A nanobody against a VapC family toxin

The surface we are looking at today is a mostly helical face of a type II toxin-antitoxin system VapC family toxin from Acidobacteriota. It combines a hydrophobic patch with charged and polar side chains, and our starting nanobody covered it with all three CDR loops and a little framework. Every structure I describe, and every effect on binding, was computed rather than measured.

The target sequence: MAAIDTNVLVRLVTRDDAAQAEKADVFVTKHQPVLVTQLSVLELVWVLMSSYGMGKAKVIQVVRALLEMAELDLERPALLEAALETWEGAKADFADCFILETVKAASETPLGAFDATLAKLEGCKRL

The starting nanobody: QVQLVESGGGSVQAGGSLRLSCAASGVTLGGSETGWFRQAPGKQREFVAAITSRSGAIYYADSVKGRFTITRDNAKNTMYLQMDSLKPEDTAVYYCNALVLSLKFGLKDYWGQGTQVTVSS

Here is the predicted structure of the unmutated complex.
């Protein structure tokens, strides 16, 4: 099974570089389903918000749409969906929500946290 | 071409109800990330409610949870927003939205023209 990195994901989503988007299409078509790691999804969320100015709700829709693509095999999809759901209602950033849901899935709560917005979430202990 | 057409907006007194409809053509709502957004004068557009394409899972903004109900009729290719216990703060233009992501075509983000909802005290 092949994989793609964050930059390939960005080209597939935004298509802001037509030549690179075409190369990405060819690679994914040939190797599908291709692995998308948790780290690549985390980085994609950050890039879409910071570099492309996408709002939180729109980024959530994009990631949910990625989960629907048969050509992509997103790592730990149930954990990703839980993190998106937690993030929708939270002031903490997505990475923090993903960390928390990872800890919950491992049954290793509480998650110790210094940041007030993360610490307010169920399963956290403010330090 | 893709069209999303909202209807059902209007004016109501606080505590009242409205039902918005969004009829889609050129895109299949059941295969899309669909939802409602709203924009009050002088404010940024904000999320209201969504239905996911695959699982049909439903999400609400905290400000409307328990008062609004989103539904989707895939056979009619129409999405609805039932708005109960309306407050003056719900006054906004409401937009229907469908987002599709596919190989080869990328992200397509479709919006309706909006329908005005006004809630008076």
């Amino acid at each position: 099974m092949a994989a793609i990195d964050t930059n390939v994901l960005v080209r597939l989503v935004t298509r802001d570089d037509a030549a690179q988007a075409e190369k990405a299409d060819v690679f994914v078509t040939k190797h599908q389903p291709v692995l998308v790691t948790q780290l690549s999804v985390l980085e994609l969320v950050w890039v879409l918000m910071s570099s492309y100015g996408m709002g939180k709700a729109k980024v959530i829709q994009v990631v949910r749409a990625l989960l629907e693509m048969a050509e992509l095999d997103l790592e730990r999809p149930a954990l990703l969906e839980a993190a998106l759901e937690t993030w929708e209602g939270a002031k903490a950033d997505f990475a923090d929500c993903f960390i928390l849901e990872t800890v919950k899935a491992a049954s290793e709560t509480p998650l110790g946290a210094f940041d007030a917005t993360l610490a307010k979430l169920e399963g956290c202990k403010r330090l | 071409q893709v069209q999303l057409v909202e209807s059902g907006g209007g004016s109501v007194q606080a505590g009242g109800s409205l039902r918005l409809s969004c009829a889609a053509s050129g895109v299949t709502l059941g295969g899309s990330e669909t939802g409602w957004f709203r924009q009050a004068p002088g404010k940024q557009r904000e999320f209201v409610a969504a239905i996911t394409s695959r699982s049909g899972a439903i999400y609400y903004a905290d400000s409307v949870k328990g008062r609004f109900t989103i539904t989707r009729d895939n056979a009619k290719n129409t999405m609805y927003l039932q708005m109960d216990s309306l407050k003056p703060e719900d006054t906004a233009v409401y937009y229907c939205n469908a987002l599709v992501l596919s190989l080869k075509f990328g992200l397509k983000d479709y919006w309706g023209q909006g329908t005005q909802v006004t809630v008076s005290s």

Numbering runs sequentially along each chain, without an antibody scheme. At the outset, CDR3 lay over the target's Val13, Val62, Leu66 and Met69 and reached Lys58, while CDR1 and CDR2 sat around the target's Arg64 and Glu68. A script chose the replacements, and each step was compared with the best design so far, which I will call the reference.

Step 1. We begin in CDR1, with E33L and T34L. The binder's Glu33 rested against the target's Gln61, Arg64 and Ala65, hydrogen-bonded to Gln61 through its backbone, and sat near the like charge of Glu68. Thr34 only grazed Gln61. Set against the starting design, this variant was predicted to be a stronger binder, and it became the reference. Leu33 lay against Gln61 and Arg64, while Leu34 made no lasting contact. In CDR2, Thr52 and Arg54 gained hydrogen bonds to the target's Glu68, although the framework lost its packing on Ala57. Removing an acid near Glu68 may have helped, but the two replacements were never separated.

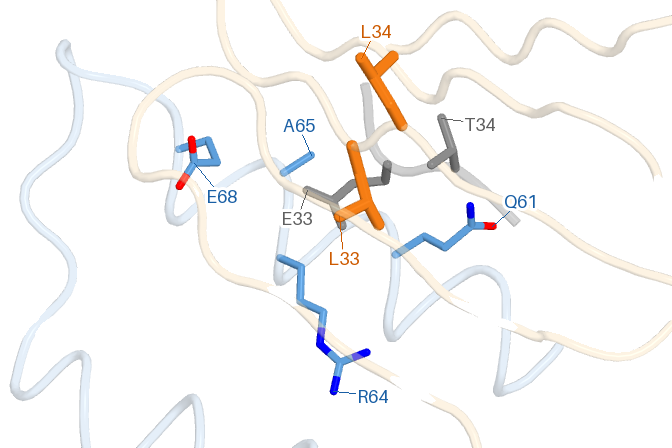
E33L and T34L beside the target's Gln61, Arg64, Ala65 and Glu68, with old side chains gray, new ones orange and target residues blue. Here and below, any dashes link polar atoms that lie close in one sampled model; the text goes by what most predictions agree on, which may be fewer bonds.

Step 2. Next came S32I in CDR1 and S55R in CDR2. The binder's Ser32 brushed the target's Glu68, and Ser55 hydrogen-bonded to it through both backbone and side chain. For binding, the prediction was an improvement, and this design took over as the reference. Ile32 still only brushed Glu68. Arg55, however, formed salt bridges with the target's Glu68 and Glu81, packed against Leu67 and hydrogen-bonded to its backbone. The binder's Ser53 also gained a backbone bond to Glu68. A long, positive side chain suits a pair of acids, so arginine is the likelier contributor, though it was not tested alone.

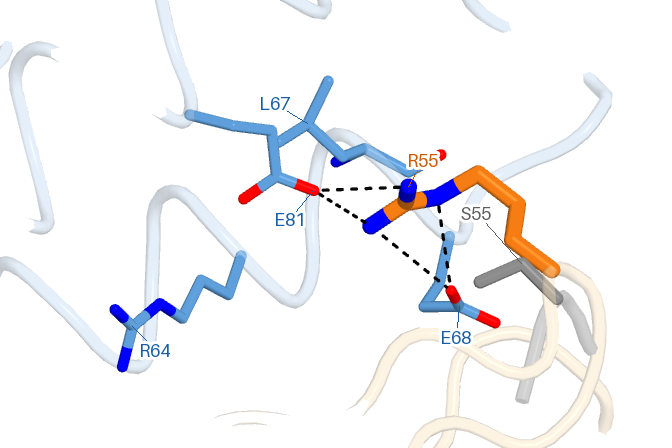
S55R with the target's Arg64, Leu67, Glu68 and Glu81.

Step 3. R54F in CDR2 was paired with L99K in CDR3. The binder's Arg54 hydrogen-bonded to the backbone of the target's Leu67 and Glu68 and lay against Glu68 and Ala70, while Leu99 rested on Lys58 and Gln61. The predicted outcome was a large loss of affinity, so the reference stayed. No reliable pose emerged, which leaves us only chemistry to go on. Phenylalanine cannot donate arginine's hydrogen bonds, and a lysine at 99 would bring positive charge close to the target's Lys58. Either could have been responsible.

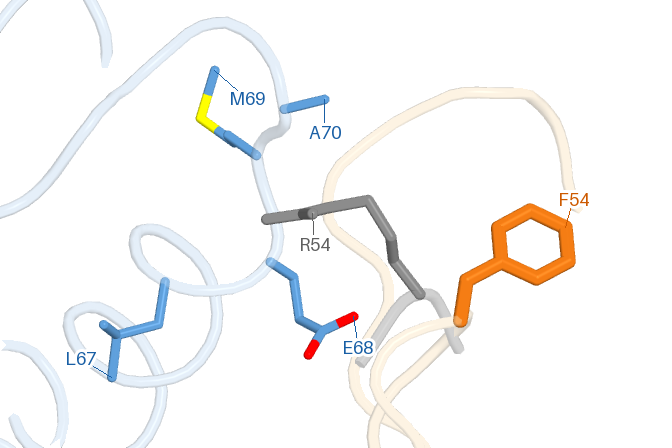
R54F, with the variant laid onto the earlier design's pose, near the target's Leu67, Glu68, Met69 and Ala70.

Step 4. Now take L33Q and T52R. The binder's Leu33 at this point packed against the target's Gln61, and Thr52 sat against Glu68 and hydrogen-bonded to it. This variant was modelled as a much weaker binder than the reference and was dropped. Yet its new contacts looked attractive: Gln33 bonded to the backbone of Gln61, and Arg52 made salt bridges with Glu68 and Glu81. Meanwhile the binder's Arg54 lost its bond to the Glu68 backbone, and Arg55 came away from Leu67. My inference is that a bulky residue at 52 disturbed neighbours that were already well placed.

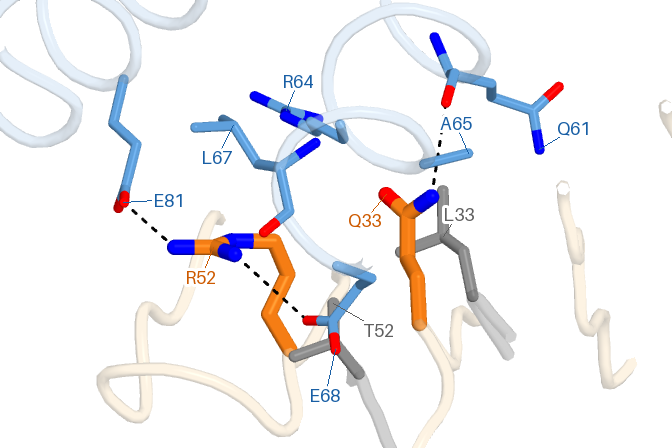
T52R and L33Q with the target's Gln61, Arg64, Leu67, Glu68 and Glu81.

Step 5. L33E and L99W changed two binder leucines that both touched the target's Gln61, with Leu99 also touching Lys58. Predicted binding showed essentially no change, and the reference was kept. Glu33 again sat near the like charge of Glu68. Trp99 lay against Gln61 and hydrogen-bonded to its backbone, but no longer packed on Lys58. The tryptophan may have offset a cost from the acid, or both effects may have been small. Either way, we should be cautious about crediting step 1 to charge removal alone.

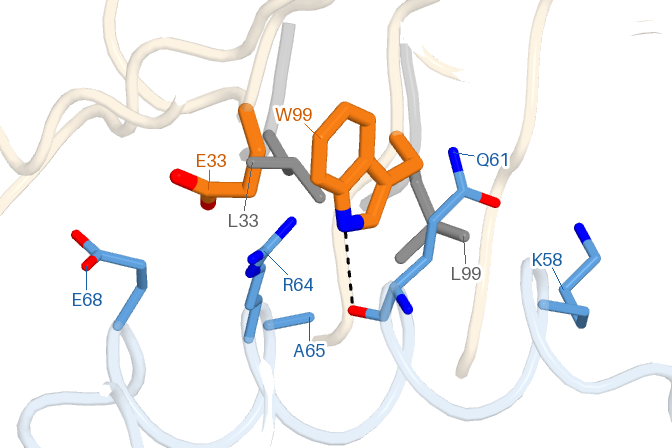
L99W and L33E with the target's Lys58, Gln61, Arg64, Ala65 and Glu68.

Step 6. The next pair was L33Y and R54M, replacing the binder leucine on the target's Gln61 and the arginine bonded to the backbone of Leu67 and Glu68. The calculation gave a loss of affinity, and neither was carried forward. Tyr33 packed against Gln61 and Arg64. Met54 kept the packing on Glu68 and Ala70 and its own backbone bond, but the side-chain hydrogen bonds were gone. That suggests arginine's polar tip mattered, although the tyrosine, or the framework's lost contacts with the target's Gln61 and Glu88, could share the blame.

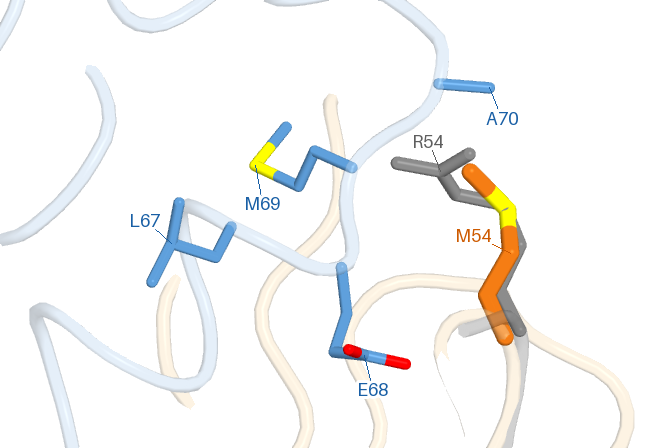
R54M with the target's Leu67, Glu68, Met69 and Ala70.

Step 7. T52D and Y59G both fell in CDR2. The binder's Thr52 bonded to the target's Glu68, while Tyr59 lay across Arg64 and Glu81 and hydrogen-bonded to the latter. Against the reference, this variant was expected to bind far more weakly, and it was set aside. Asp52 put negative charge beside both glutamates, and Gly59 scarcely reached Arg64. The binder's Arg55 also lost its packing and backbone bond with Glu68. Repulsion and the missing aromatic ring are both plausible causes.

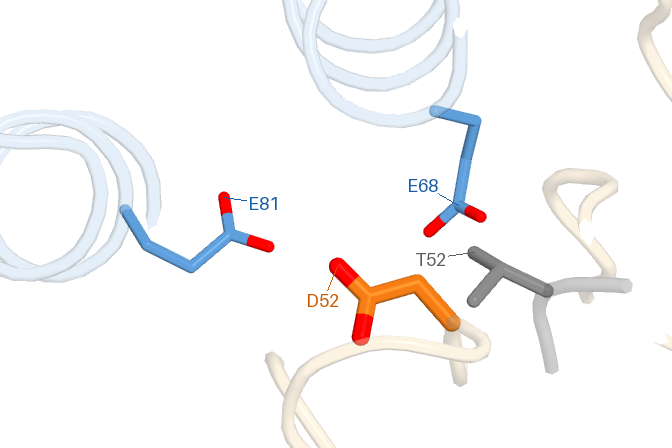
T52D with the target's Glu68 and Glu81.

Step 8. T52S came with K104G in CDR3. The binder's Thr52, you will recall, bonded to the target's Glu68, and Lys104 used its backbone to bond to Arg15 and Asp25. The prediction was about level with the reference, which stayed in place. Ser52 kept both the hydrogen bond and the packing on Glu68, and Gly104 kept the bond to Asp25, though not the one to Arg15. A small hydroxyl side chain seemed sufficient at 52, and the lysine side chain apparently contributed little.

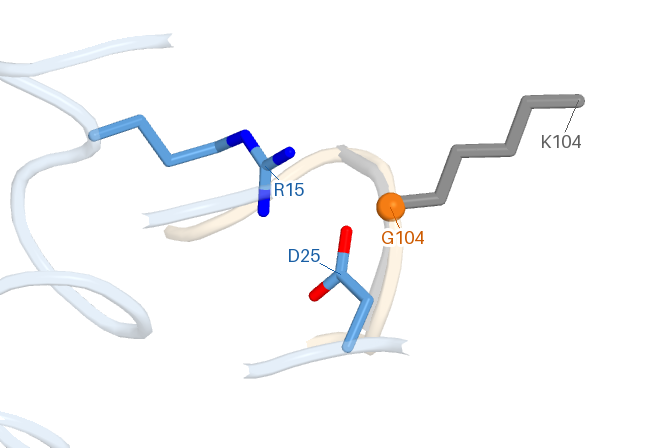
K104G with the target's Arg15 and Asp25.

Step 9. R54K and R55S replaced both binder arginines around the target's Leu67 and Glu68, including the one that bridged to Glu81. Affinity was predicted to fall, so the arginines were retained. Lys54 still touched Glu68, but its side chain made no bonds to the target backbone. Ser55 hydrogen-bonded to Glu68, without the salt bridges or the contact with Leu67. Arginine's broad guanidinium group probably offered bonds that these substitutes could not, though we cannot divide the loss between the positions.

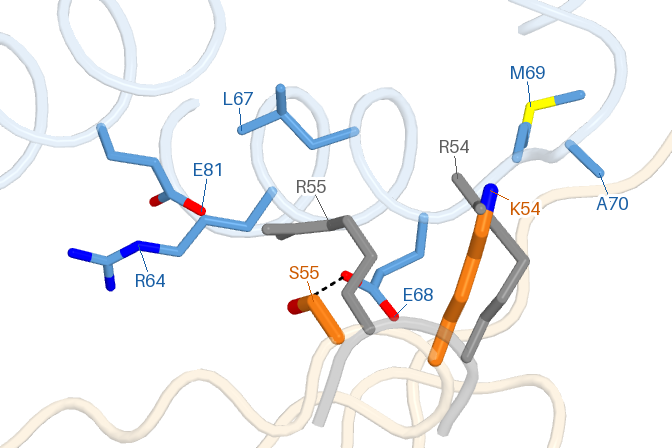
R54K and R55S with the target's Leu67, Glu68, Ala70 and Glu81.

Step 10. Back in CDR1, L29S and G30N replaced binder residues with no consistent target contact. This variant was computed to be roughly equivalent to the reference and was not adopted. Ser29 stayed off the target, while Asn30 hydrogen-bonded to Glu71 and the backbone of Ala70. The binder's Phe47 lost its contact with Glu88. Bonds at an exposed edge compete with water, which may be why these brought no net benefit.

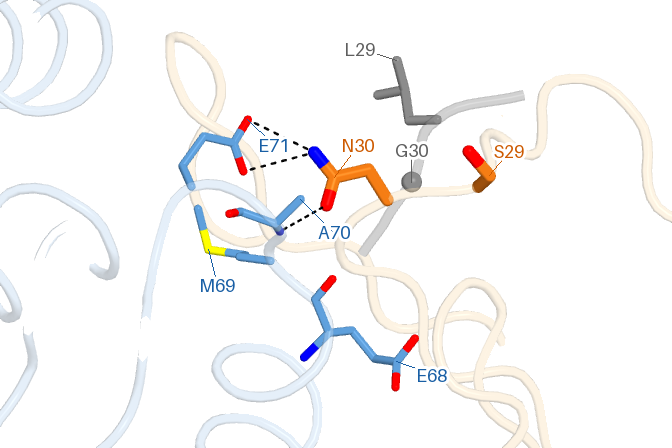
G30N and L29S near the target's Glu68, Met69, Ala70 and Glu71.

Step 11. T52H and R55V replaced the binder threonine bonded to the target's Glu68 and the arginine spanning Glu68 and Glu81. Modelled binding fell far below the reference, which was kept. His52 still bonded to Glu68, and also pressed against Arg64 and Leu67. Val55 made only glancing contact with Leu67 and the two acids. Losing the salt bridges probably hurt, and the larger residue at 52 may have added to the cost.

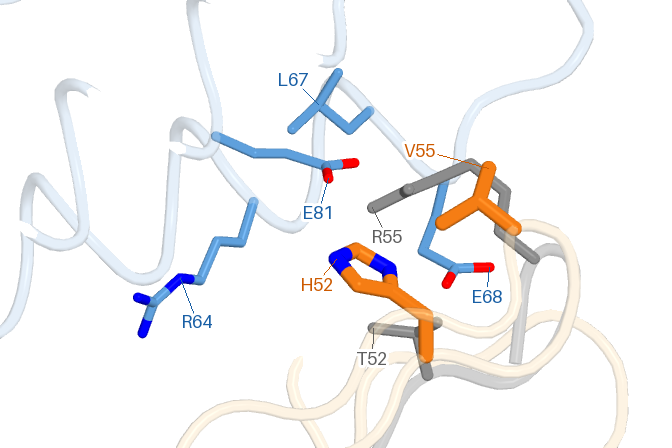
R55V and T52H with the target's Arg64, Leu67, Glu68 and Glu81.

Step 12. Y59D and D109H reached opposite sides of the interface. The binder's Tyr59 lay on the target's Arg64 and Glu81, and Asp109 in CDR3 formed a salt bridge with Lys58. The predicted result was a steep drop in affinity, and the pair was discarded. The complex could not be modelled with confidence. An aspartate at 59 would presumably face the like charge of Glu81, while histidine would be a poor partner for Lys58.

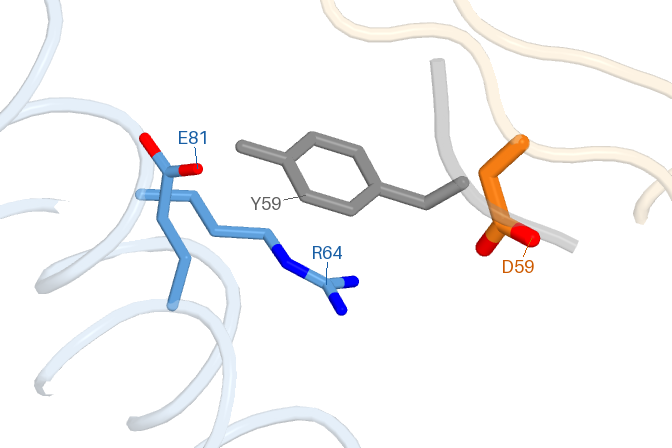
Y59D with the target's Arg64 and Glu81.

Step 13. Y59I and D109L put hydrophobic side chains at those same binder positions, in place of the tyrosine bonded to the target's Glu81 and the aspartate paired with Lys58. This variant was predicted to be a far weaker binder, leaving the reference unchanged. Again there was no trustworthy pose. No like charge was introduced this time, so losing the original interactions may have been enough, although we cannot say which mattered more.

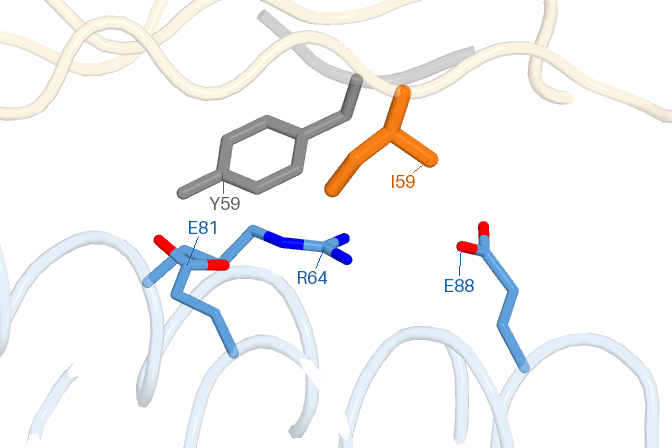
Y59I with the target's Arg64, Glu81 and Glu88.

Step 14. T52Y and L107F introduced aromatic rings. The binder's Thr52 sat against the target's Glu68, and Leu107 in CDR3 nestled against Val13 and Val62. The computed outcome was a major setback for binding, and neither replacement was kept. With no dependable structure, crowding is only a guess. It fits the other large residues tried at 52, but phenylalanine may also have been too big at 107.

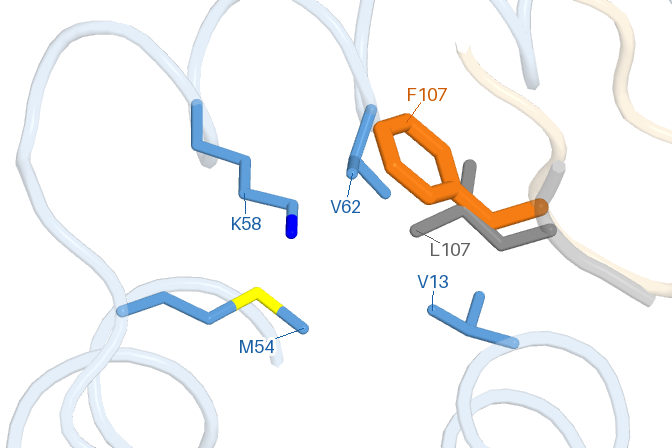
L107F with the target's Val13, Met54, Lys58 and Val62.

Step 15. G31I in CDR1 was combined with F105L in CDR3. The binder's Gly31 just skimmed the target's Ala65 and Glu68, and Phe105 skimmed Arg15. Predicted affinity was about unchanged, and the reference stood. Ile31 made no steady contact, and Leu105 remained marginal. The binder's Ile32 settled against Ala65, Glu68 and Met69, while Leu33, Ser53 and Leu99 gave up contacts, so gains and losses may have cancelled.

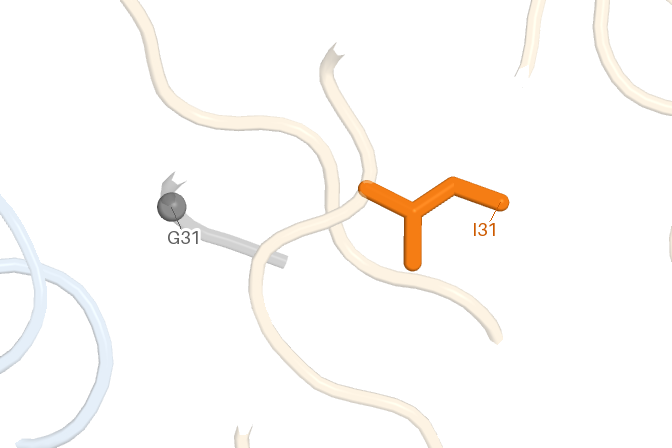
G31I, with the old binder laid onto the new pose and no target residue close enough to be drawn.

The best design overall was therefore the one from step 2, carrying S32I, E33L, T34L and S55R. It had a confidently modelled interface and was predicted to bind more strongly than the starting nanobody.

Its sequence: QVQLVESGGGSVQAGGSLRLSCAASGVTLGGILLGWFRQAPGKQREFVAAITSRRGAIYYADSVKGRFTITRDNAKNTMYLQMDSLKPEDTAVYYCNALVLSLKFGLKDYWGQGTQVTVSS

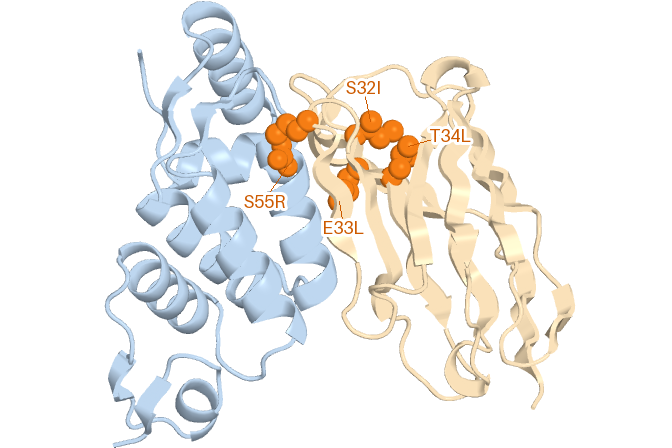
The whole final complex, with the target pale blue, the binder pale orange and side chains that differ from the start as orange spheres.

So what does this target want? Remembering that every replacement came in a pair, the predictions favor a CDR2 built around the target's Leu67, Glu68 and Glu81: a small hydroxyl side chain at binder position 52, arginine at 54 to bond to the target backbone, arginine at 55 to bridge the acids, and tyrosine at 59. In CDR3 they favor keeping Asp109 opposite the target's Lys58, an uncharged residue at 99, and leucine at 107 against Val13 and Val62. The binder's Leu101 and Leu103 covered more of the hydrophobic surface, but were never varied. Leucine was a reasonable choice at 33, while positions 29 to 31, 104 and 105 appeared tolerant. The predictions argue against bulk or negative charge at 52, and against trading an established network of bonds for new contacts that merely look attractive.